A minibinder against integration host factor subunit beta

The starting design is a 71-residue minibinder that lays three helices against integration host factor subunit beta, part of a DNA-bending protein from Pseudomonadota. All structures and outcomes here are computed predictions, and real binding may differ.

Target sequence: MIRSELVSALVQENPGLTLREVETIVDSFFDIIVSRLAEGGRVELRGFGAFSTRARDGRTGRNPRTGDSVPVEAKRVPHFKPGKEMRDRLNV

Starting binder sequence: DNFTPRQLRIIYEDLKKALARMVVEEAKKRGVNLSFEQAFKIVASLFEKLGIRPSDNMFENLIEAALYFMQ

Co-folded model of the target and the binder:
């Protein structure tokens, strides 16, 4: 699926929003994920928990959608720790 | 920090809620006003369209999708 198809589908599902508004929402969504989960060191989300990044060495891994072997370069991956409110809901 | 499938479902639903709250705030900065309900509907639809499921890898999968679409 390409970006324009994603935006068009959301416009169809949300008739009260213009194309430009949907584009802005989609940009906001992706920017949040990259800035908070991918790039940052330690990030806390109120009422949910905290993310940090872990270094992961390059290796041969698996595509989680297909199971195919893929090369995995060294990168940082998210590590999630639930906050107290969420831990109570998880019964841990 | 292993989670059961039930716990992953709870985390998954709360992640969508947390992202929806942040989308409301970020979109408002950019001139778009959303209710939480509408933001949650859109975030949930995005999760479905991106194939994000409750799993141990849900955060990594979400980041991969975001990086792909922001190229």
């Amino acid at each position: 699926m390409i970006r324009s198809e994603l935006v068009s589908a959301l416009v169809q599902e949300n008739p009260g929003l213009t194309l430009r508004e949907v584009e802005t929402i989609v940009d906001s969504f992706f920017d949040i994920i990259v800035s908070r989960l991918a790039e940052g060191g330690r990030v806390e989300l109120r009422g949910f928990g905290a993310f940090s990044t872990r270094a992961r060495d390059g290796r041969t891994g698996r595509n989680p959608r297909t199971g195919d072997s893929v090369p995995v370069e060294a990168k940082r991956v998210p590590h999630f720790k639930p906050g107290k409110e969420m831990r109570d809901r998880l019964n841990v | 920090d292993n989670f059961t499938p039930r716990q992953l479902r709870i985390i998954y639903e709360d992640l969508k809620k947390a992202l929806a709250r942040m989308v409301v705030e970020e979109a408002k900065k950019r001139g778009v006003n959303l209710s939480f309900e509408q933001a949650f509907k859109i975030v949930a639809s995005l999760f479905e369209k991106l194939g994000i499921r409750p799993s141990d890898n849900m955060f990594e999968n979400l980041i991969e999708a975001a990086l792909y679409f922001m190229q």

The binder's first helix surrounds the target's Phe48 with Ile11, Leu15 and Ala18. Its second lies along the target's Leu6, Leu10, Glu13 and Phe29, and its third covers the target's Phe30, Ile33 and Val34. Every substitution below is in the binder, and each mutant is made from, and compared with, the best design so far.

Predicted binding with L34I holds. In the loop after the first helix, Leu34 touches the target's Leu17 and Ile25, whereas isoleucine, which branches nearer the backbone, reaches only Ile25. Elsewhere, binder Arg6 gains a hydrogen bond to the backbone of target Leu90. The starting design stays.

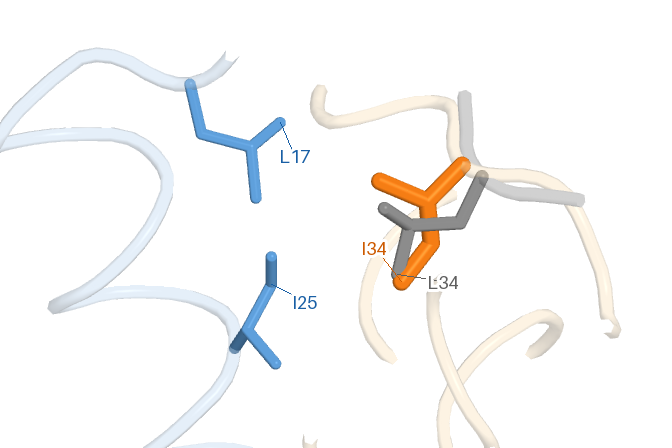
L34I beside target Leu17 and Ile25, with the old side chain gray, the new one orange and target residues blue. Here and below, any dashes link polar atoms that lie close in one sampled model; only those that persist from model to model count as bonds in the text.

Following D1S and D14E, the target is expected to be bound better. Position 1 has no steady target contact before or after. In the first helix, the longer Glu14 keeps aspartate's contacts with target Phe48 and Met86, and in this model rests against target Arg89 instead of forming a salt bridge. Neither substitution can be credited alone, and both are carried forward.

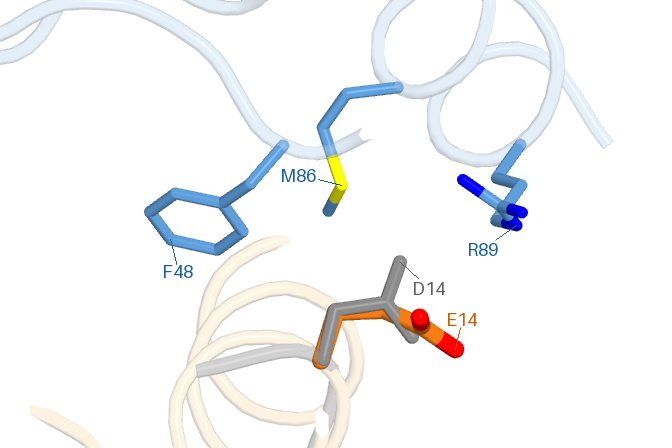
D14E with target Phe48, Met86 and Arg89.

D56G seems not to matter for predicted binding. Neither aspartate nor glycine makes lasting contact with the target from this loop, which probably explains the tolerance. Asp56 stays.

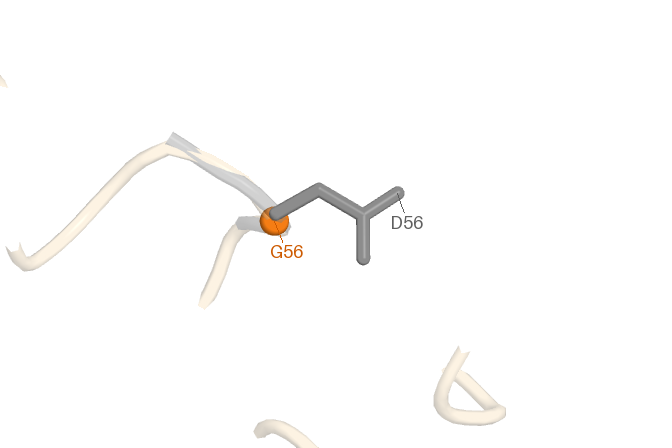
D56G, with no target residue near enough to draw.

The binder is next modified through L46Y, and its predicted affinity rises. From the second helix, tyrosine keeps leucine's contacts with target Leu6, Leu10 and Phe29 and also reaches target Val26. The larger ring may fill this hydrophobic patch better in this design, though contacts shift elsewhere too, with binder Leu19 now meeting target Phe29 and Leu45. Tyr46 is kept.

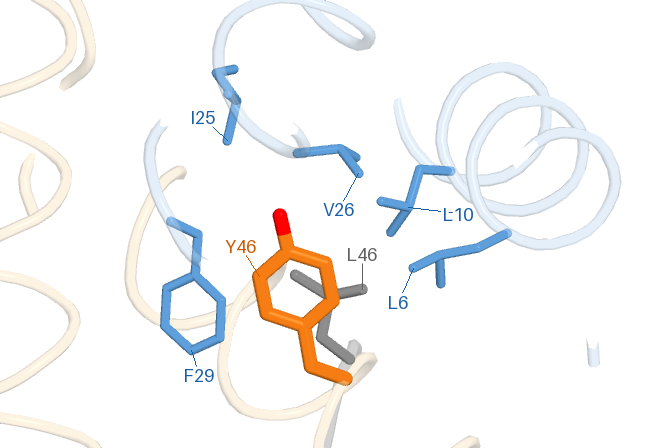
L46Y among target Leu6, Leu10, Ile25, Val26 and Phe29.

Modelled binding with L34I, tried on this newer design, worsens. Isoleucine again keeps target Ile25 and loses target Leu17. The same loss was tolerated earlier, so its cost appears to depend on the rest of the binder. Leu34 remains.

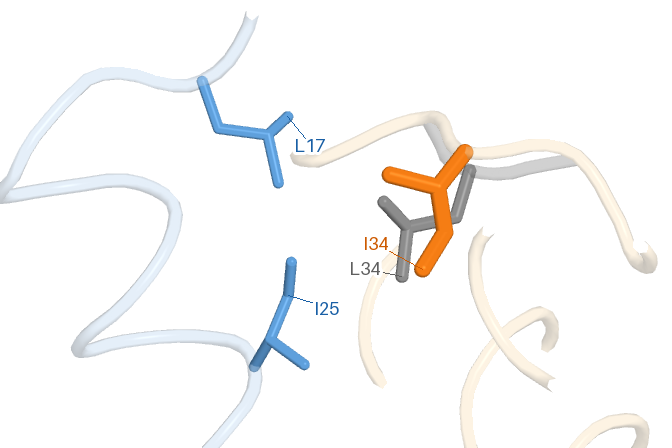
L34I in the newer design, with target Leu17 and Ile25.

Following M22L, the target is predicted to be bound less well. Met22, in the first helix, touches target Phe29, Ile32 and Arg36. Leucine loses Phe29, and the salt bridge from binder Glu26 to target Arg36 also disappears. Methionine's longer, flexible chain probably spans this surface better, and it is retained.

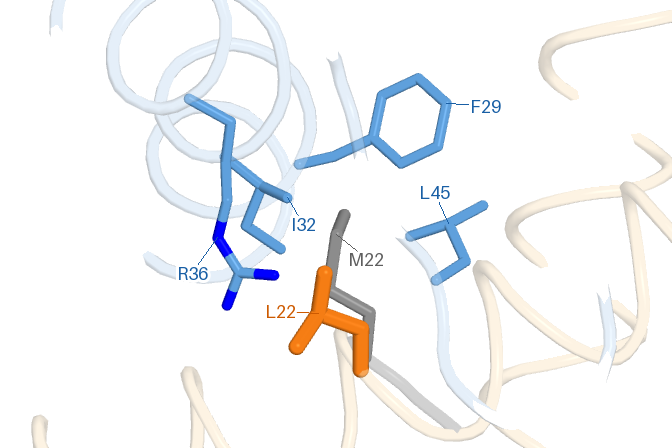
M22L with target Phe29, Ile32, Arg36 and Leu45.

L34Y together with I63L seems to hurt predicted binding severely. Tyr34 keeps the old contacts and adds target Glu21, including a hydrogen bond to its backbone. In the third helix, Leu63 still touches target Leu37 but trades the target's Phe51 and Ser52 for Thr53 and Arg76. Binder Lys41 also loses its hydrogen bond to the backbone of target Glu13. Either substitution could be responsible, and neither is kept.

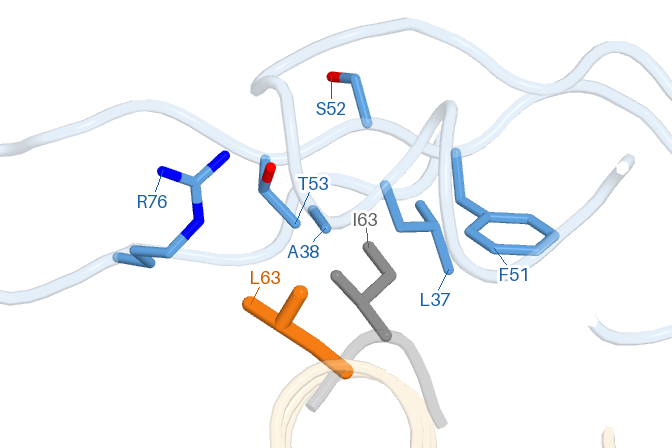
I63L with target Leu37, Phe51, Ser52, Thr53 and Arg76.

When the binder receives Y46F and I63W, its computed affinity falls. Phe46 lacks the hydroxyl but touches the same target residues as tyrosine. The bulky Trp63 leaves target Phe51 and Ser52, reaching the target's Ile33, Thr53, Pro78 and Arg76 backbone instead. Both mutants at position 63 thus give up the same strand contacts, which is suggestive, although neither isolates the cause. The pair is dropped.

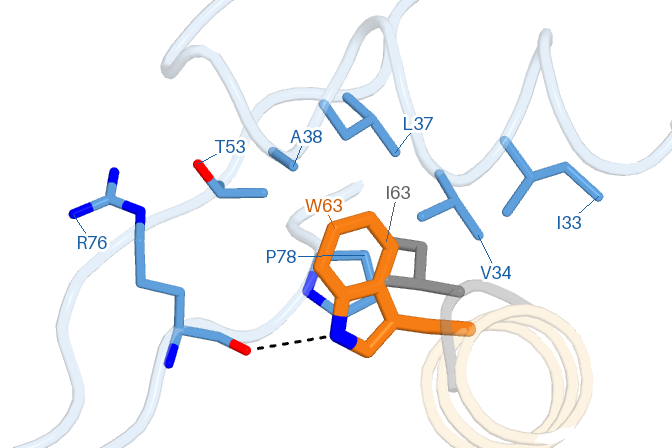
I63W with target Ile33, Leu37, Thr53, Arg76 and Pro78.

Binding with E14R is predicted to hold. Glu14, which in the best design so far does form a salt bridge with target Arg89, gives way to a residue of the same charge as that partner. Yet arginine still lies against target Phe48, Met86 and Arg89, suggesting that packing matters more here than charge. Glu14 stays.

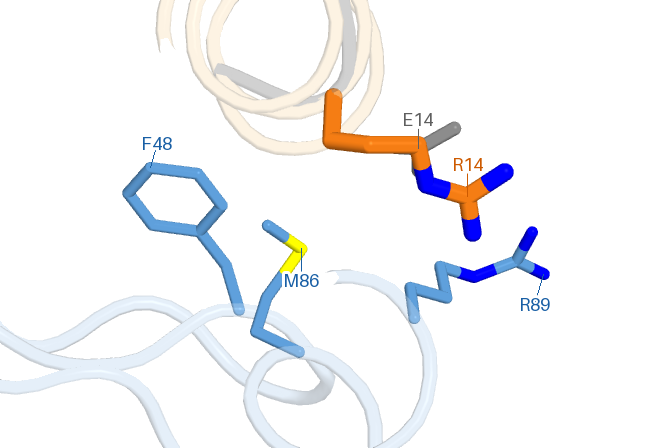
E14R with target Phe48, Met86 and Arg89.

Following A18L, the target is expected to be bound far worse. Both side chains touch target Leu45 and Phe48, but with leucine, neighbors in the first helix lose contacts: Ile11 with target Phe48, Leu19 with target Leu45, and Arg21 with the backbone of target Arg46. The extra bulk plausibly disturbs a helix that sits very close to the target. Ala18 is retained.

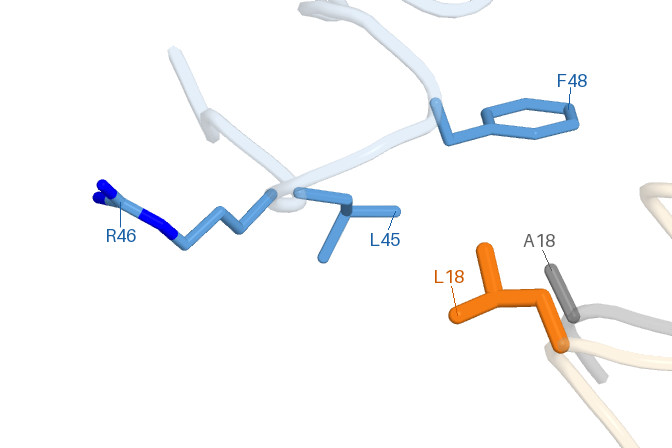
A18L with target Leu45, Arg46 and Phe48.

Y68F appears to make no difference to modelled binding. Tyr68, in the third helix, only grazes target Met1 and Ile2, and phenylalanine just brushes Ile2. The hydroxyl seems to contribute little, and the substitution is not adopted.

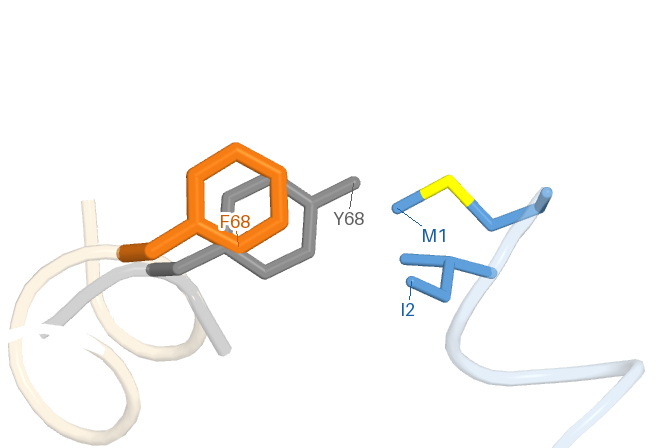
Y68F near target Met1 and Ile2.

With Y68R at the same position, the binder's predicted affinity holds steady. Arginine makes no persistent target contact, so even the ring's light touch looks dispensable. Tyr68 stays.

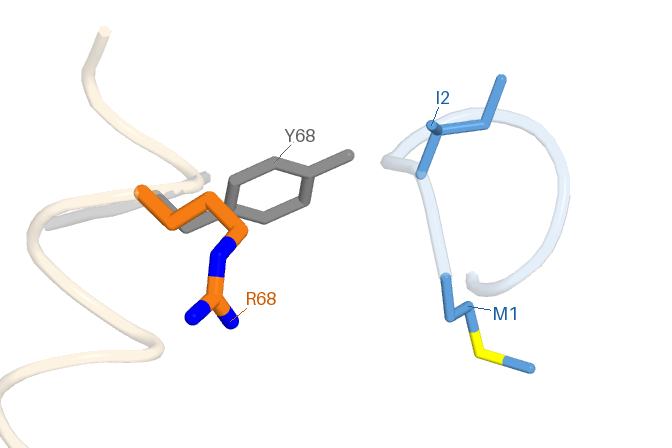
Y68R near target Met1 and Ile2.

Computed binding with F3Y is about the same. Near the binder's N-terminus, either ring rests on target Phe80, and the added hydroxyl finds no new partner. Phe3 remains.

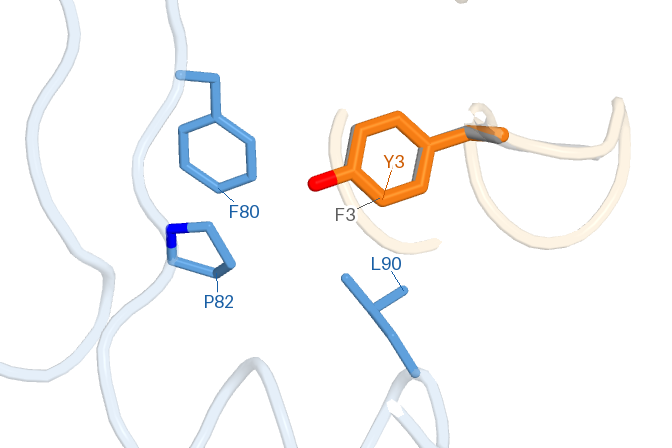
F3Y with target Phe80, Pro82 and Leu90.

Following K49G, the target is predicted to be held more weakly. Lys49, in the second helix, lies against target Met1 and Ala9 and forms a salt bridge with target Glu13. Glycine keeps only a faint contact with Met1. The lost interactions are a likely cause, and glycine may also destabilize the helix. Lys49 is retained.

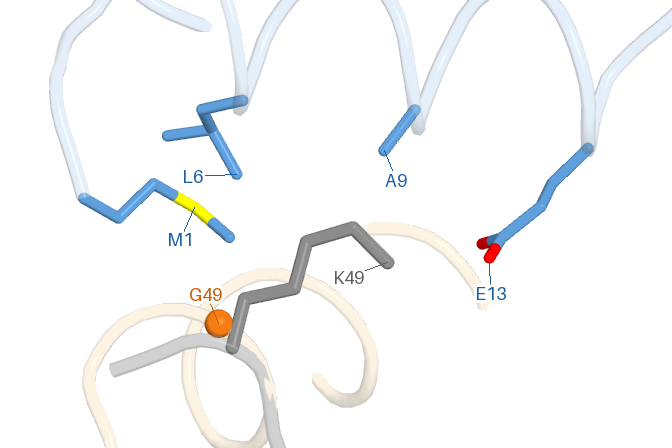
K49G with target Met1, Leu6, Ala9 and Glu13.

L67F seems to help predicted binding. From the third helix, leucine touches only target Val34, while phenylalanine also reaches target Leu37, and binder Tyr46 picks up target Phe30. The broader ring probably covers more of this hydrophobic helix face. Phe67 is carried forward.

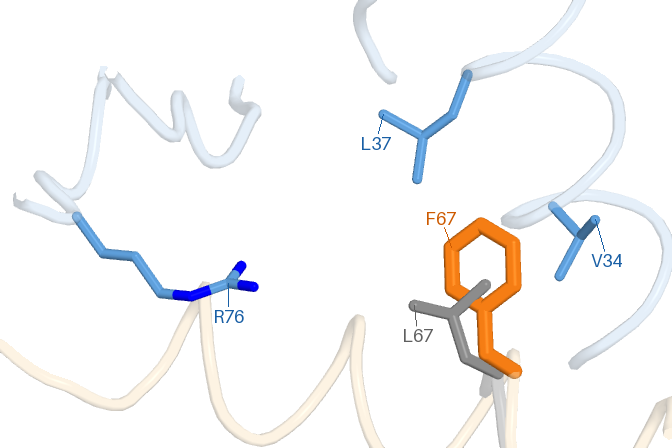
L67F with target Val34, Leu37 and Arg76.

Through E14D and Y46L the binder regains two starting residues, and its modelled affinity holds steady. Asp14 keeps the salt bridge to target Arg89 but no longer packs against it, and Leu46 loses target Val26 and Phe30. These contacts do not explain the unchanged outcome. Tyrosine's earlier benefit may depend on context, or the two substitutions may offset each other. Glu14 and Tyr46 stay.

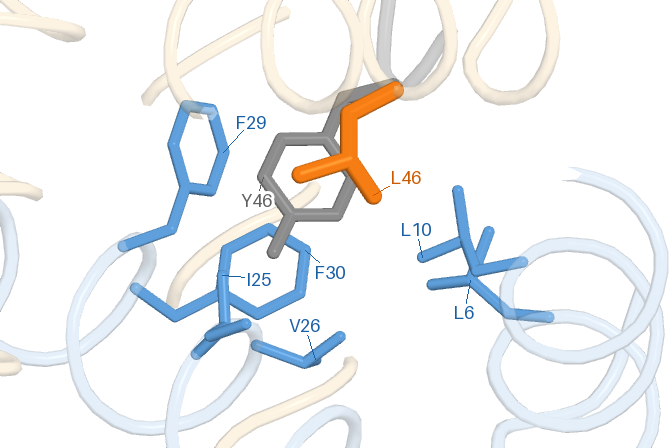
Y46L with target Leu6, Leu10, Val26, Phe29 and Phe30.

The best design overall carries D1S, D14E, L46Y and L67F. It is predicted to bind far better than the start, and its interface is modelled with confidence.

Final binder sequence: SNFTPRQLRIIYEELKKALARMVVEEAKKRGVNLSFEQAFKIVASYFEKLGIRPSDNMFENLIEAAFYFMQ

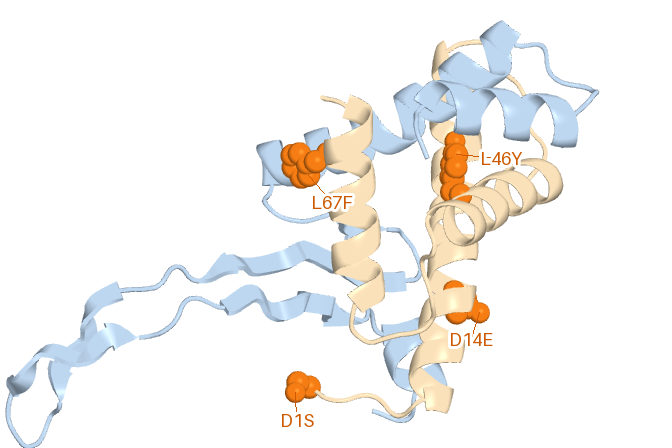
The final complex, with the target pale blue, the binder pale orange and side chains that differ from the start as orange spheres.

Against this target, the predictions favor broad hydrophobic coverage. Binder Ile11, Leu15, Ala18 and Phe59 gather around target Phe48, while Met22, Tyr46, Phe69 and Met70 cover the region of target Phe29 and Phe30. Aromatic rings are favored where they extend that coverage: at binder position 67, over target Val34 and Leu37, and less consistently at 46, where leucine can also serve.

The predictions also favor a small residue at binder position 18, flexible methionine at 22, leucine at 34 and a lysine at 49 that pairs with target Glu13. Isoleucine is the cautious choice at 63, although the evidence comes only from double mutants. Binder positions 3, 14, 56 and 68 tolerate the substitutions tried. The changes to avoid, by these models, are added bulk at 18, leucine's shorter reach at 22, removal of the side chain at 49 and, depending on context, isoleucine at 34.